The patch of 7,8-dihydroneopterin aldolase from Prevotellaceae that this nanobody covers is compact: a short helical stretch displaying a proline, a glutamine, an arginine and two valines, with a loop tyrosine nearby. It offers both greasy side chains and exposed backbone.

The target sequence: MHIHPTEIRLSDLRFRAYHGVLPQERVVGNDYCVNLSLTLSAVADATYTDQLEGTVNYAEAYQIVQAEMAAPSALLEHVAQRILTRLFNRFDLVEKAAVEVIKINPPFSADGAKAAVCLTATR

The starting nanobody: QVQLQESGGGLVQAGGSLRLSCAASGRTFSIANVGWFRQAPGKEREFVAAIDWRDGSTYDADSVKGRFAISRDNAKNTVYLQMNSLKPEDTAVYYCAAHAIYRDRGGVESRSYWGQGTQVTVSS

Folding the sequences together gives this model.
């Protein structure tokens, strides 16, 4: 049996955040959903050792997302870029990452609409 | 908790002026942005003006540009809306809203707060 490179996913991370170019967005905020996918360079050693050192600590990855979502930016592309940069800098094991930042009910649309930016990067 | 209290509303003739105040109170918070919104009967709430607390930048909706001015008094944690050249279509309940930041041992938390609103009525 040969296990392929590990993928770690954090899905449906919910935040109230204050990103946007519109002044009202910076006052009242919007709801966001963030999806994250991390592909490691190989199968994580933790698969065999049951030790946290041999994988990406997904609680710590969540804390990175949380911190960057708490810092307002005008553009979601910039937020997504900040998240990716910190993930690659923090976790040497990560070979590829994708982040999707979804703004729920943006001000230009009817109820239920979403606007999203997805950035994907490789080391 | 942050509490926002609006004051200064009332009845005024067209062409007149009013100054609204929004006082913020509560413990262990800082304000990042404050804005004014209004809602006329049967209409959706609309943005009027905002101020960025850190650099003092102000923003006005097109419908009030040149007539309304937002300002602040950092010492009193108070934001003002000077309303000049008032028109009957400015009649609405005016709400103050703020993005407030709390810092505690576990990190940073942000929330929006709203006042109860103050009625402004502009007669012909």

All structures here, and all verdicts on whether binding rises, falls or holds, are computed rather than measured. Numbering runs sequentially along each chain, not by an antibody scheme.

At the outset, the binder's framework residues Phe37, Phe47 and Trp114 together cover target Pro23, Gln24, Val27 and Val28, and all three CDR loops add contacts.

The first variant carries S112T. In CDR3, binder Ser112 hydrogen bonds to target Tyr18 and the backbone of Val27 and Val28, and rests against Val28. Is predicted binding impaired by this change? Not at all; it's enhanced, and S112T is kept. Threonine preserves those contacts, although binder Ser110 eases away from Tyr18. Its branched side chain may hold the hydroxyl more firmly in place.

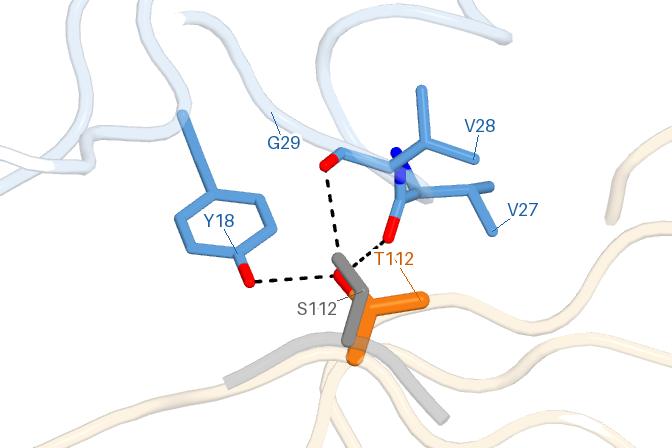
S112T, with the old side chain in gray, the new one in orange, and target Tyr18, Val27 and Val28 in blue. These views use one predicted model apiece and draw its polar contacts as dashes; the text counts only contacts that most of the models share.

Binder Ser110, also in CDR3, now only grazes target Tyr18. Is modelled binding better after S110N, or not? Better, yes, so this change stays too. Asn110 lies against Tyr18 and hydrogen bonds to the backbone of target Ala70. The longer amide probably spans a gap that serine cannot.

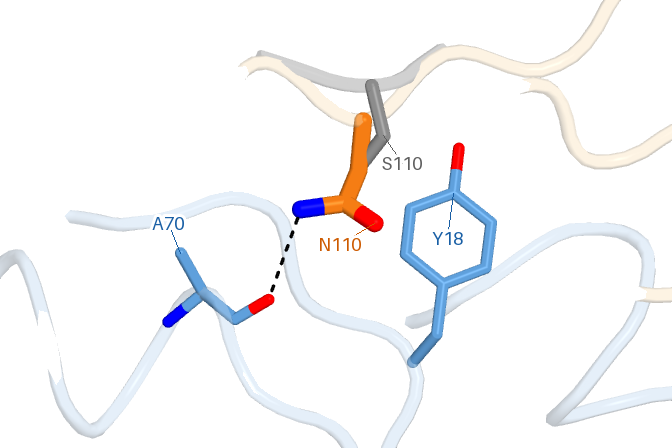
S110N beside target Tyr18 and Ala70.

His99, in the binder's CDR3, sits against target Tyr18 and Val27 and hydrogen bonds to the Arg26 backbone. Is the H99V variant predicted to bind better, worse, or the same as the best design so far? Far worse. Valine still touches Tyr18 and Val27, but the hydrogen bond is gone, a likely part of the cost. Binder Val108 gains contact with target Ala70, while binder Asn33 and Thr112 lose their packing against Val27 and Val28, respectively.

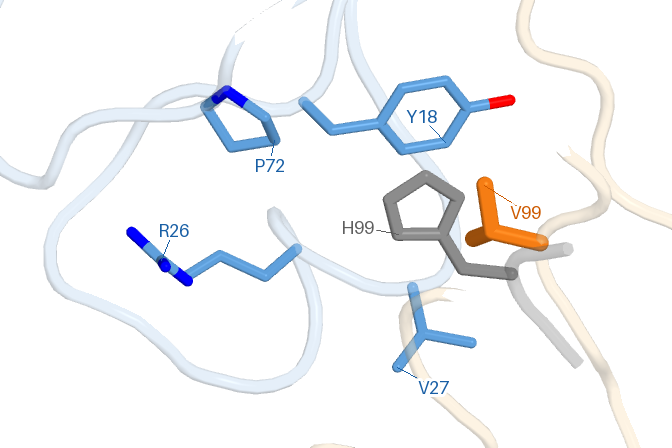
H99V among target Tyr18, Arg26, Val27 and Pro72.

T112I replaces the binder threonine that hydrogen bonds to target Tyr18, Val27 and Val28. Should this variant be considered a downgrade? Yes, a predicted downgrade. Isoleucine still leans on Val28, and binder Val108 reaches target Ala70, but the hydrogen bonds at 112 all disappear. Both side chains are branched, which suggests that branching is not enough without the hydroxyl.

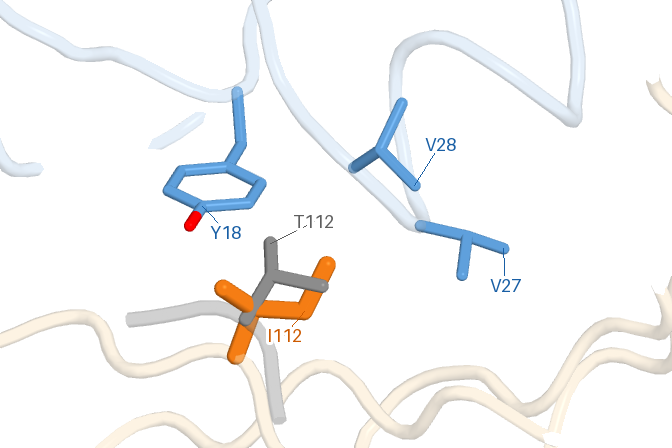
T112I with target Tyr18, Val27 and Val28.

H99S puts a small polar residue where the binder's histidine meets target Tyr18, Val27 and the Arg26 backbone. Is this variant predicted to be the better binder? No, predicted worse. Serine keeps the same contacts, hydrogen bond included, so these don't explain the drop. Perhaps the histidine ring fills the space more completely.

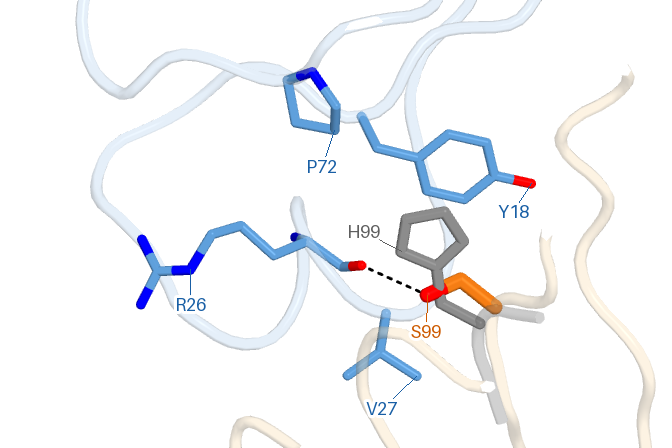
H99S near target Tyr18, Arg26, Val27 and Pro72.

The next variant combines A50I in CDR2 with H99M, V108I and N110I in CDR3. Binder Ala50 brushes target Pro23 and Val27, and Val108 brushes Ala70. Binder His99 and Asn110 both touch Tyr18 and bond to the target backbone. Is binding expected to suffer? Yes, severely. No reliable bound arrangement emerges. Replacing two hydrogen-bonding side chains with greasy ones is a plausible cause, but the blame can't be assigned to any one change.

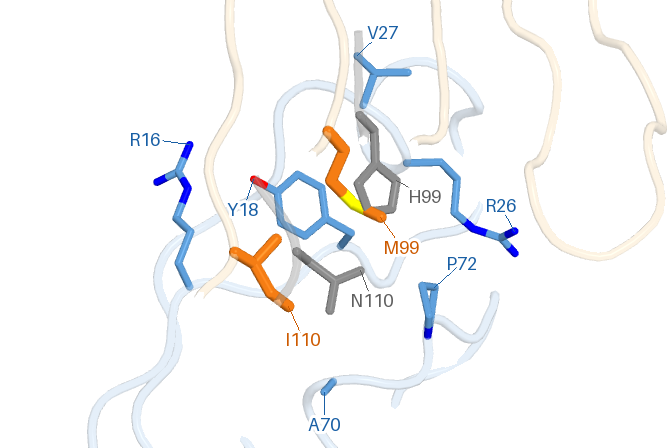
H99M and N110I, with target residues including Tyr18, Arg26, Val27 and Ala70.

Binder Arg111 lies between Asn110 and Thr112 and makes only glancing contact with target Tyr18. Is predicted binding better after R111P, or not? It's much worse, and the nanobody can't be placed with confidence. Proline restricts the backbone and removes its amide hydrogen, which could pull both neighbours out of position.

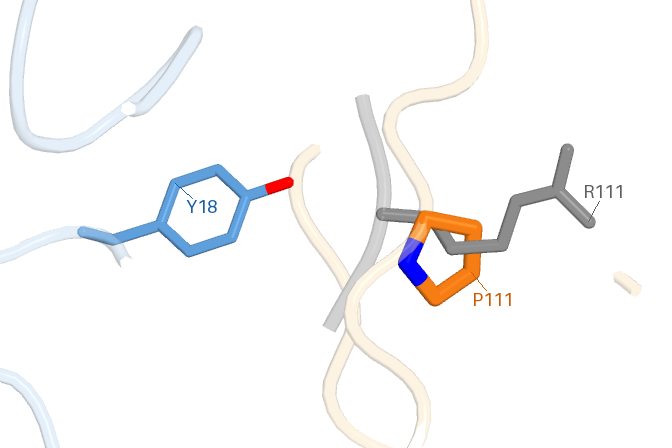
R111P next to target Tyr18.

Another variant brings together N33I in CDR1 and R105D, V108T and R111F in CDR3. Binder Asn33 rests on target Arg26 and Val27, Arg105 has no lasting contact, and Val108 and Arg111 skim target Ala70 and Tyr18, respectively. Is computed binding better, worse, or the same? Better, and all four changes are carried forward.

Ile33 sits on Arg26 and Val27, Thr108 settles against Ala70, Phe111 still only skims Tyr18, and Asp105 finds no steady partner. Elsewhere, binder Asp52 gains a salt bridge to target Arg26, while Thr112 gives up its bond to the Val28 backbone. Isoleucine may suit the valine and the arginine's hydrocarbon stem, and the salt bridge may help, but the credit belongs to the set.

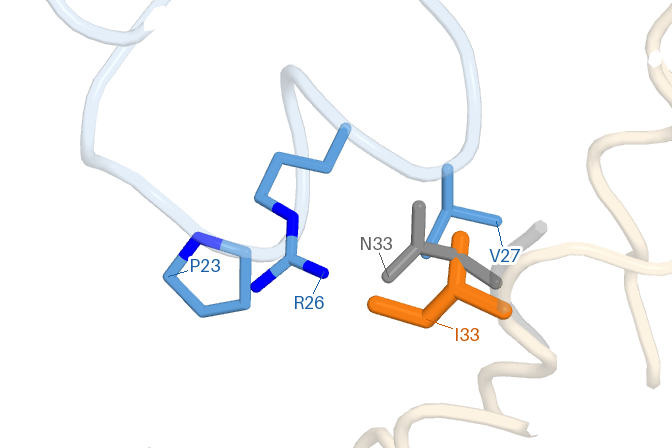
N33I against target Pro23, Arg26 and Val27.

In CDR2, binder Tyr59 lies on target Pro23 and at this point also hydrogen bonds to Arg26. Y59F removes its hydroxyl. Should that count as a downgrade in predicted binding? No, essentially a lateral move, and Tyr59 stays. Phenylalanine keeps the Pro23 contact and loses the hydrogen bond, suggesting that the ring matters more than the hydroxyl.

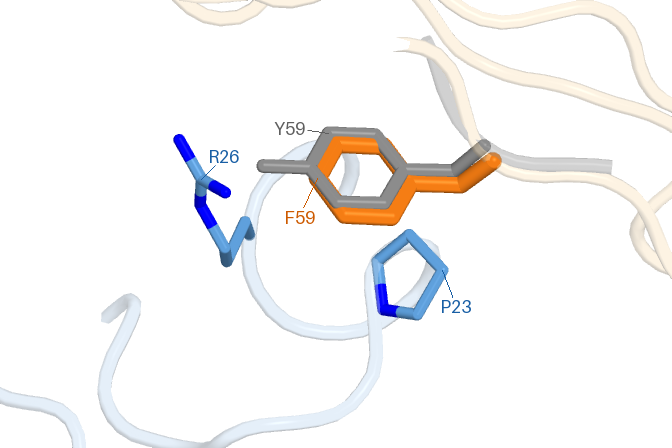
Y59F with target Pro23 and Arg26.

H99V now comes up in the updated design, where binder His99 still touches target Tyr18 and Val27 and bonds to the Arg26 backbone. Is this variant predicted to be the better binder here? No, far worse, this time without a dependable model of the complex. The four recent changes apparently can't make up for the missing ring and hydrogen bond.

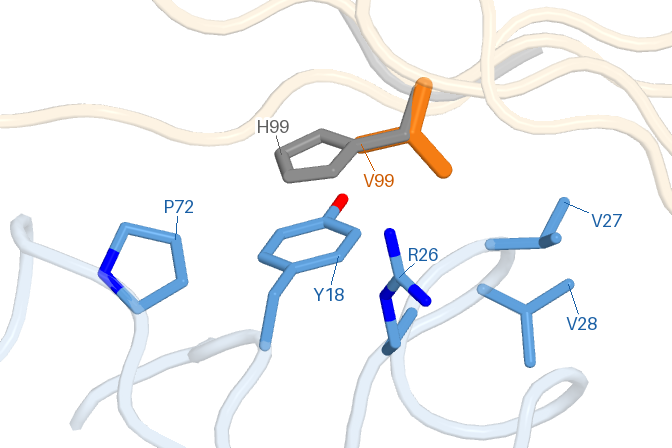
H99V laid onto the earlier design's pose, with target Tyr18, Arg26 and Val27.

Binder Thr112 still bonds to target Tyr18 and the Val27 backbone while touching Val28. Is modelled binding impaired by T112R? Yes, badly, and the binding geometry becomes uncertain. A long, charged arginine probably can't fit where a short side chain tucks against the target backbone.

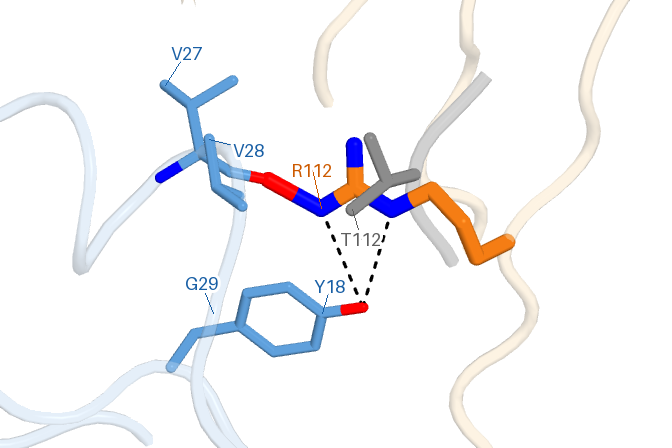
T112R beside target Tyr18, Val27, Val28 and Gly29.

I33V and G35E in CDR1 arrive together with T108I and N110L in CDR3. Binder Ile33 contacts target Arg26 and Val27, Gly35 just reaches Val27, Thr108 touches Ala70, and Asn110 links Tyr18 with the Ala70 backbone. Is predicted binding better afterwards, or not? It's far worse, with no convincing placement on the target. Glutamate may force a charge against Val27, and leucine can't reproduce asparagine's side-chain hydrogen bond, though neither change is tested alone.

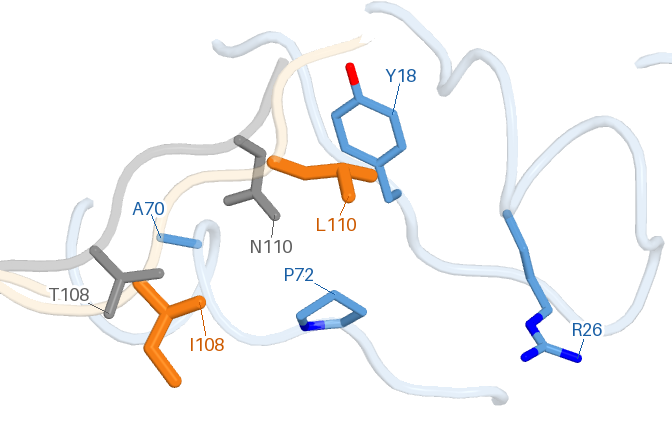
N110L and T108I laid onto the earlier design's pose, with target Tyr18, Arg26, Ala70 and Pro72.

Binder Phe111 has only a light touch on target Tyr18. Is the F111I variant expected to bind better, worse, or the same as the best design so far? About the same, so Phe111 stays. Isoleucine's contact with Tyr18 is just as faint, which suggests that an aromatic ring isn't needed here.

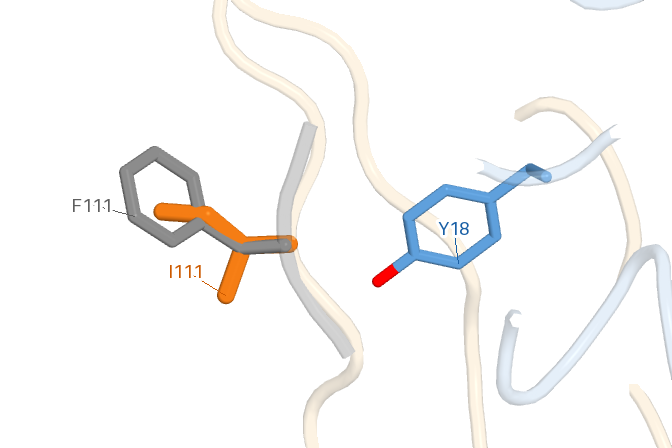
F111I alongside target Tyr18.

H99S, D105V, F111R and T112S all fall in CDR3. Binder His99 and Thr112 contact target Tyr18 and bond to the helix backbone, Phe111 grazes Tyr18, and Asp105 has no steady partner. Should this combination be considered a downgrade? Yes, a large one in the prediction. Ser99 keeps histidine's contacts. Ser112 bonds to target Tyr18, Val27 and Val28, but packs against Tyr18 instead of Val28. Target Arg26, meanwhile, loses its salt bridge to binder Asp52 and its hydrogen bond to Tyr59. H99S was unfavorable alone and may contribute, but the share of each change is unknown.

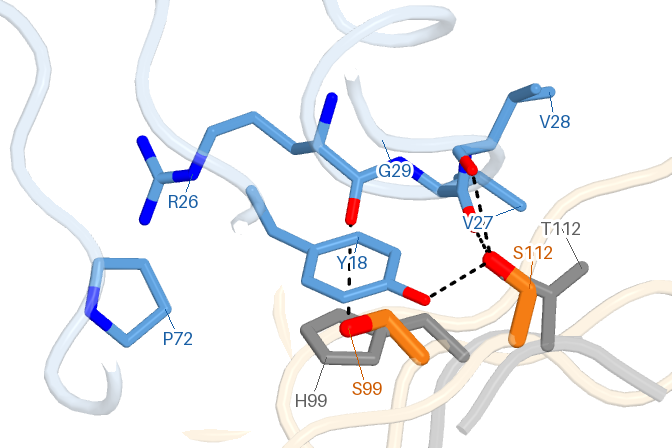
T112S and H99S among target Tyr18, Arg26, Val27 and Val28.

Back in CDR1, I33W enlarges the binder residue that lies on target Arg26 and Val27. Is this variant predicted to be the better binder? No, predicted much worse, and no trustworthy complex forms in the model. Tryptophan is hydrophobic too, but its double ring is probably too bulky for the space.

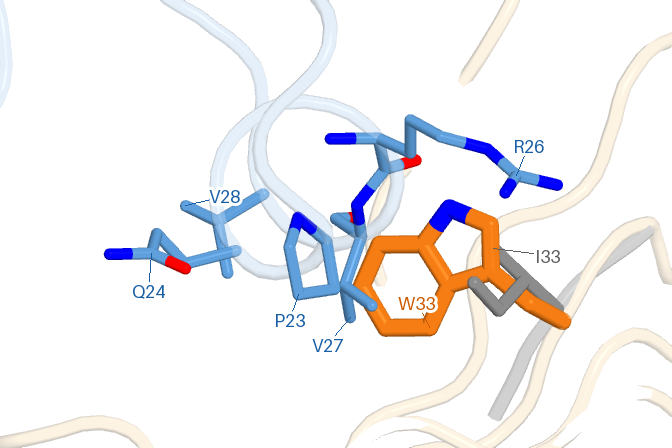
I33W laid onto the earlier design's pose, with target residues including Pro23, Arg26 and Val27.

A further variant joins A50L in CDR2 with A98V, F111D and T112P in CDR3. Binder Ala50 lightly touches target Pro23 and Val27, Ala98 brushes Val27, and Phe111 brushes Tyr18, while Thr112 bonds to Tyr18 and Val27. Is predicted binding impaired? Yes, heavily, leaving no clear binding mode. Proline removes both the hydroxyl and the backbone amide hydrogen at 112, and the larger residues at 50 and 98 may crowd Val27, but these effects can't be separated.

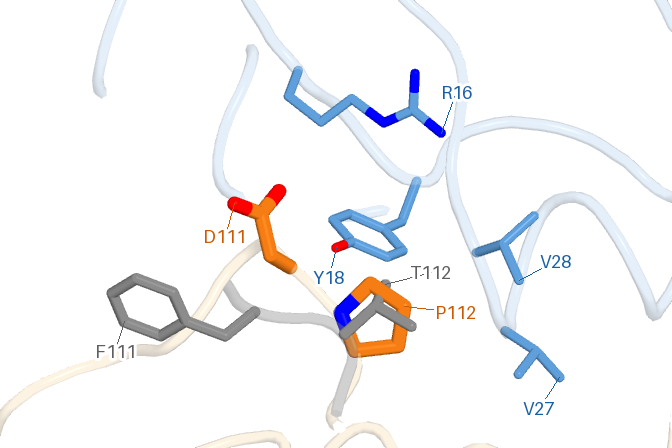
T112P and F111D laid onto the earlier design's pose, with target Arg16, Tyr18, Val27 and Val28.

The best design overall carries N33I, R105D, V108T, S110N, R111F and S112T. It is predicted to bind far better than the starting nanobody, with moderate confidence in the modelled interface.

Its sequence: QVQLQESGGGLVQAGGSLRLSCAASGRTFSIAIVGWFRQAPGKEREFVAAIDWRDGSTYDADSVKGRFAISRDNAKNTVYLQMNSLKPEDTAVYYCAAHAIYRDDGGTENFTYWGQGTQVTVSS

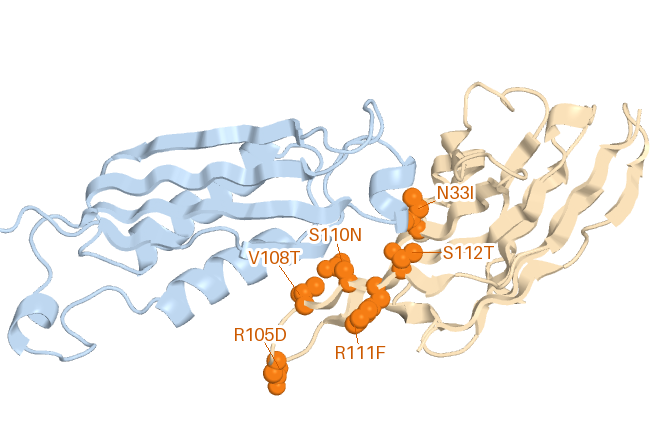
The whole final complex, with the target in pale blue, the binder in pale orange, and side chains that differ from the start as orange spheres.

For this target, the predictions favor a hydrophobic cover over the helix, edged with hydrogen bonds to exposed backbone. Binder Phe37, Phe47, Trp114 and a ring at 59, either tyrosine or phenylalanine, cover target Pro23, Gln24, Val27 and Val28. Binder Ile33 against Arg26 and Val27, Asp52 paired with Arg26, and Thr108 on Ala70 are part of the favored arrangement, though their separate benefits are untested.

The clearest preferences lie in the binder's CDR3, around target Tyr18: histidine at 99, asparagine at 110 and threonine at 112, each combining close packing with a hydrogen bond to the target backbone. Position 111 accepts phenylalanine or isoleucine. The predictions argue against shrinking His99 to valine or serine, trading the hydroxyl at 112 for a greasy or long charged side chain, placing proline at 111, or putting something as large as tryptophan at 33.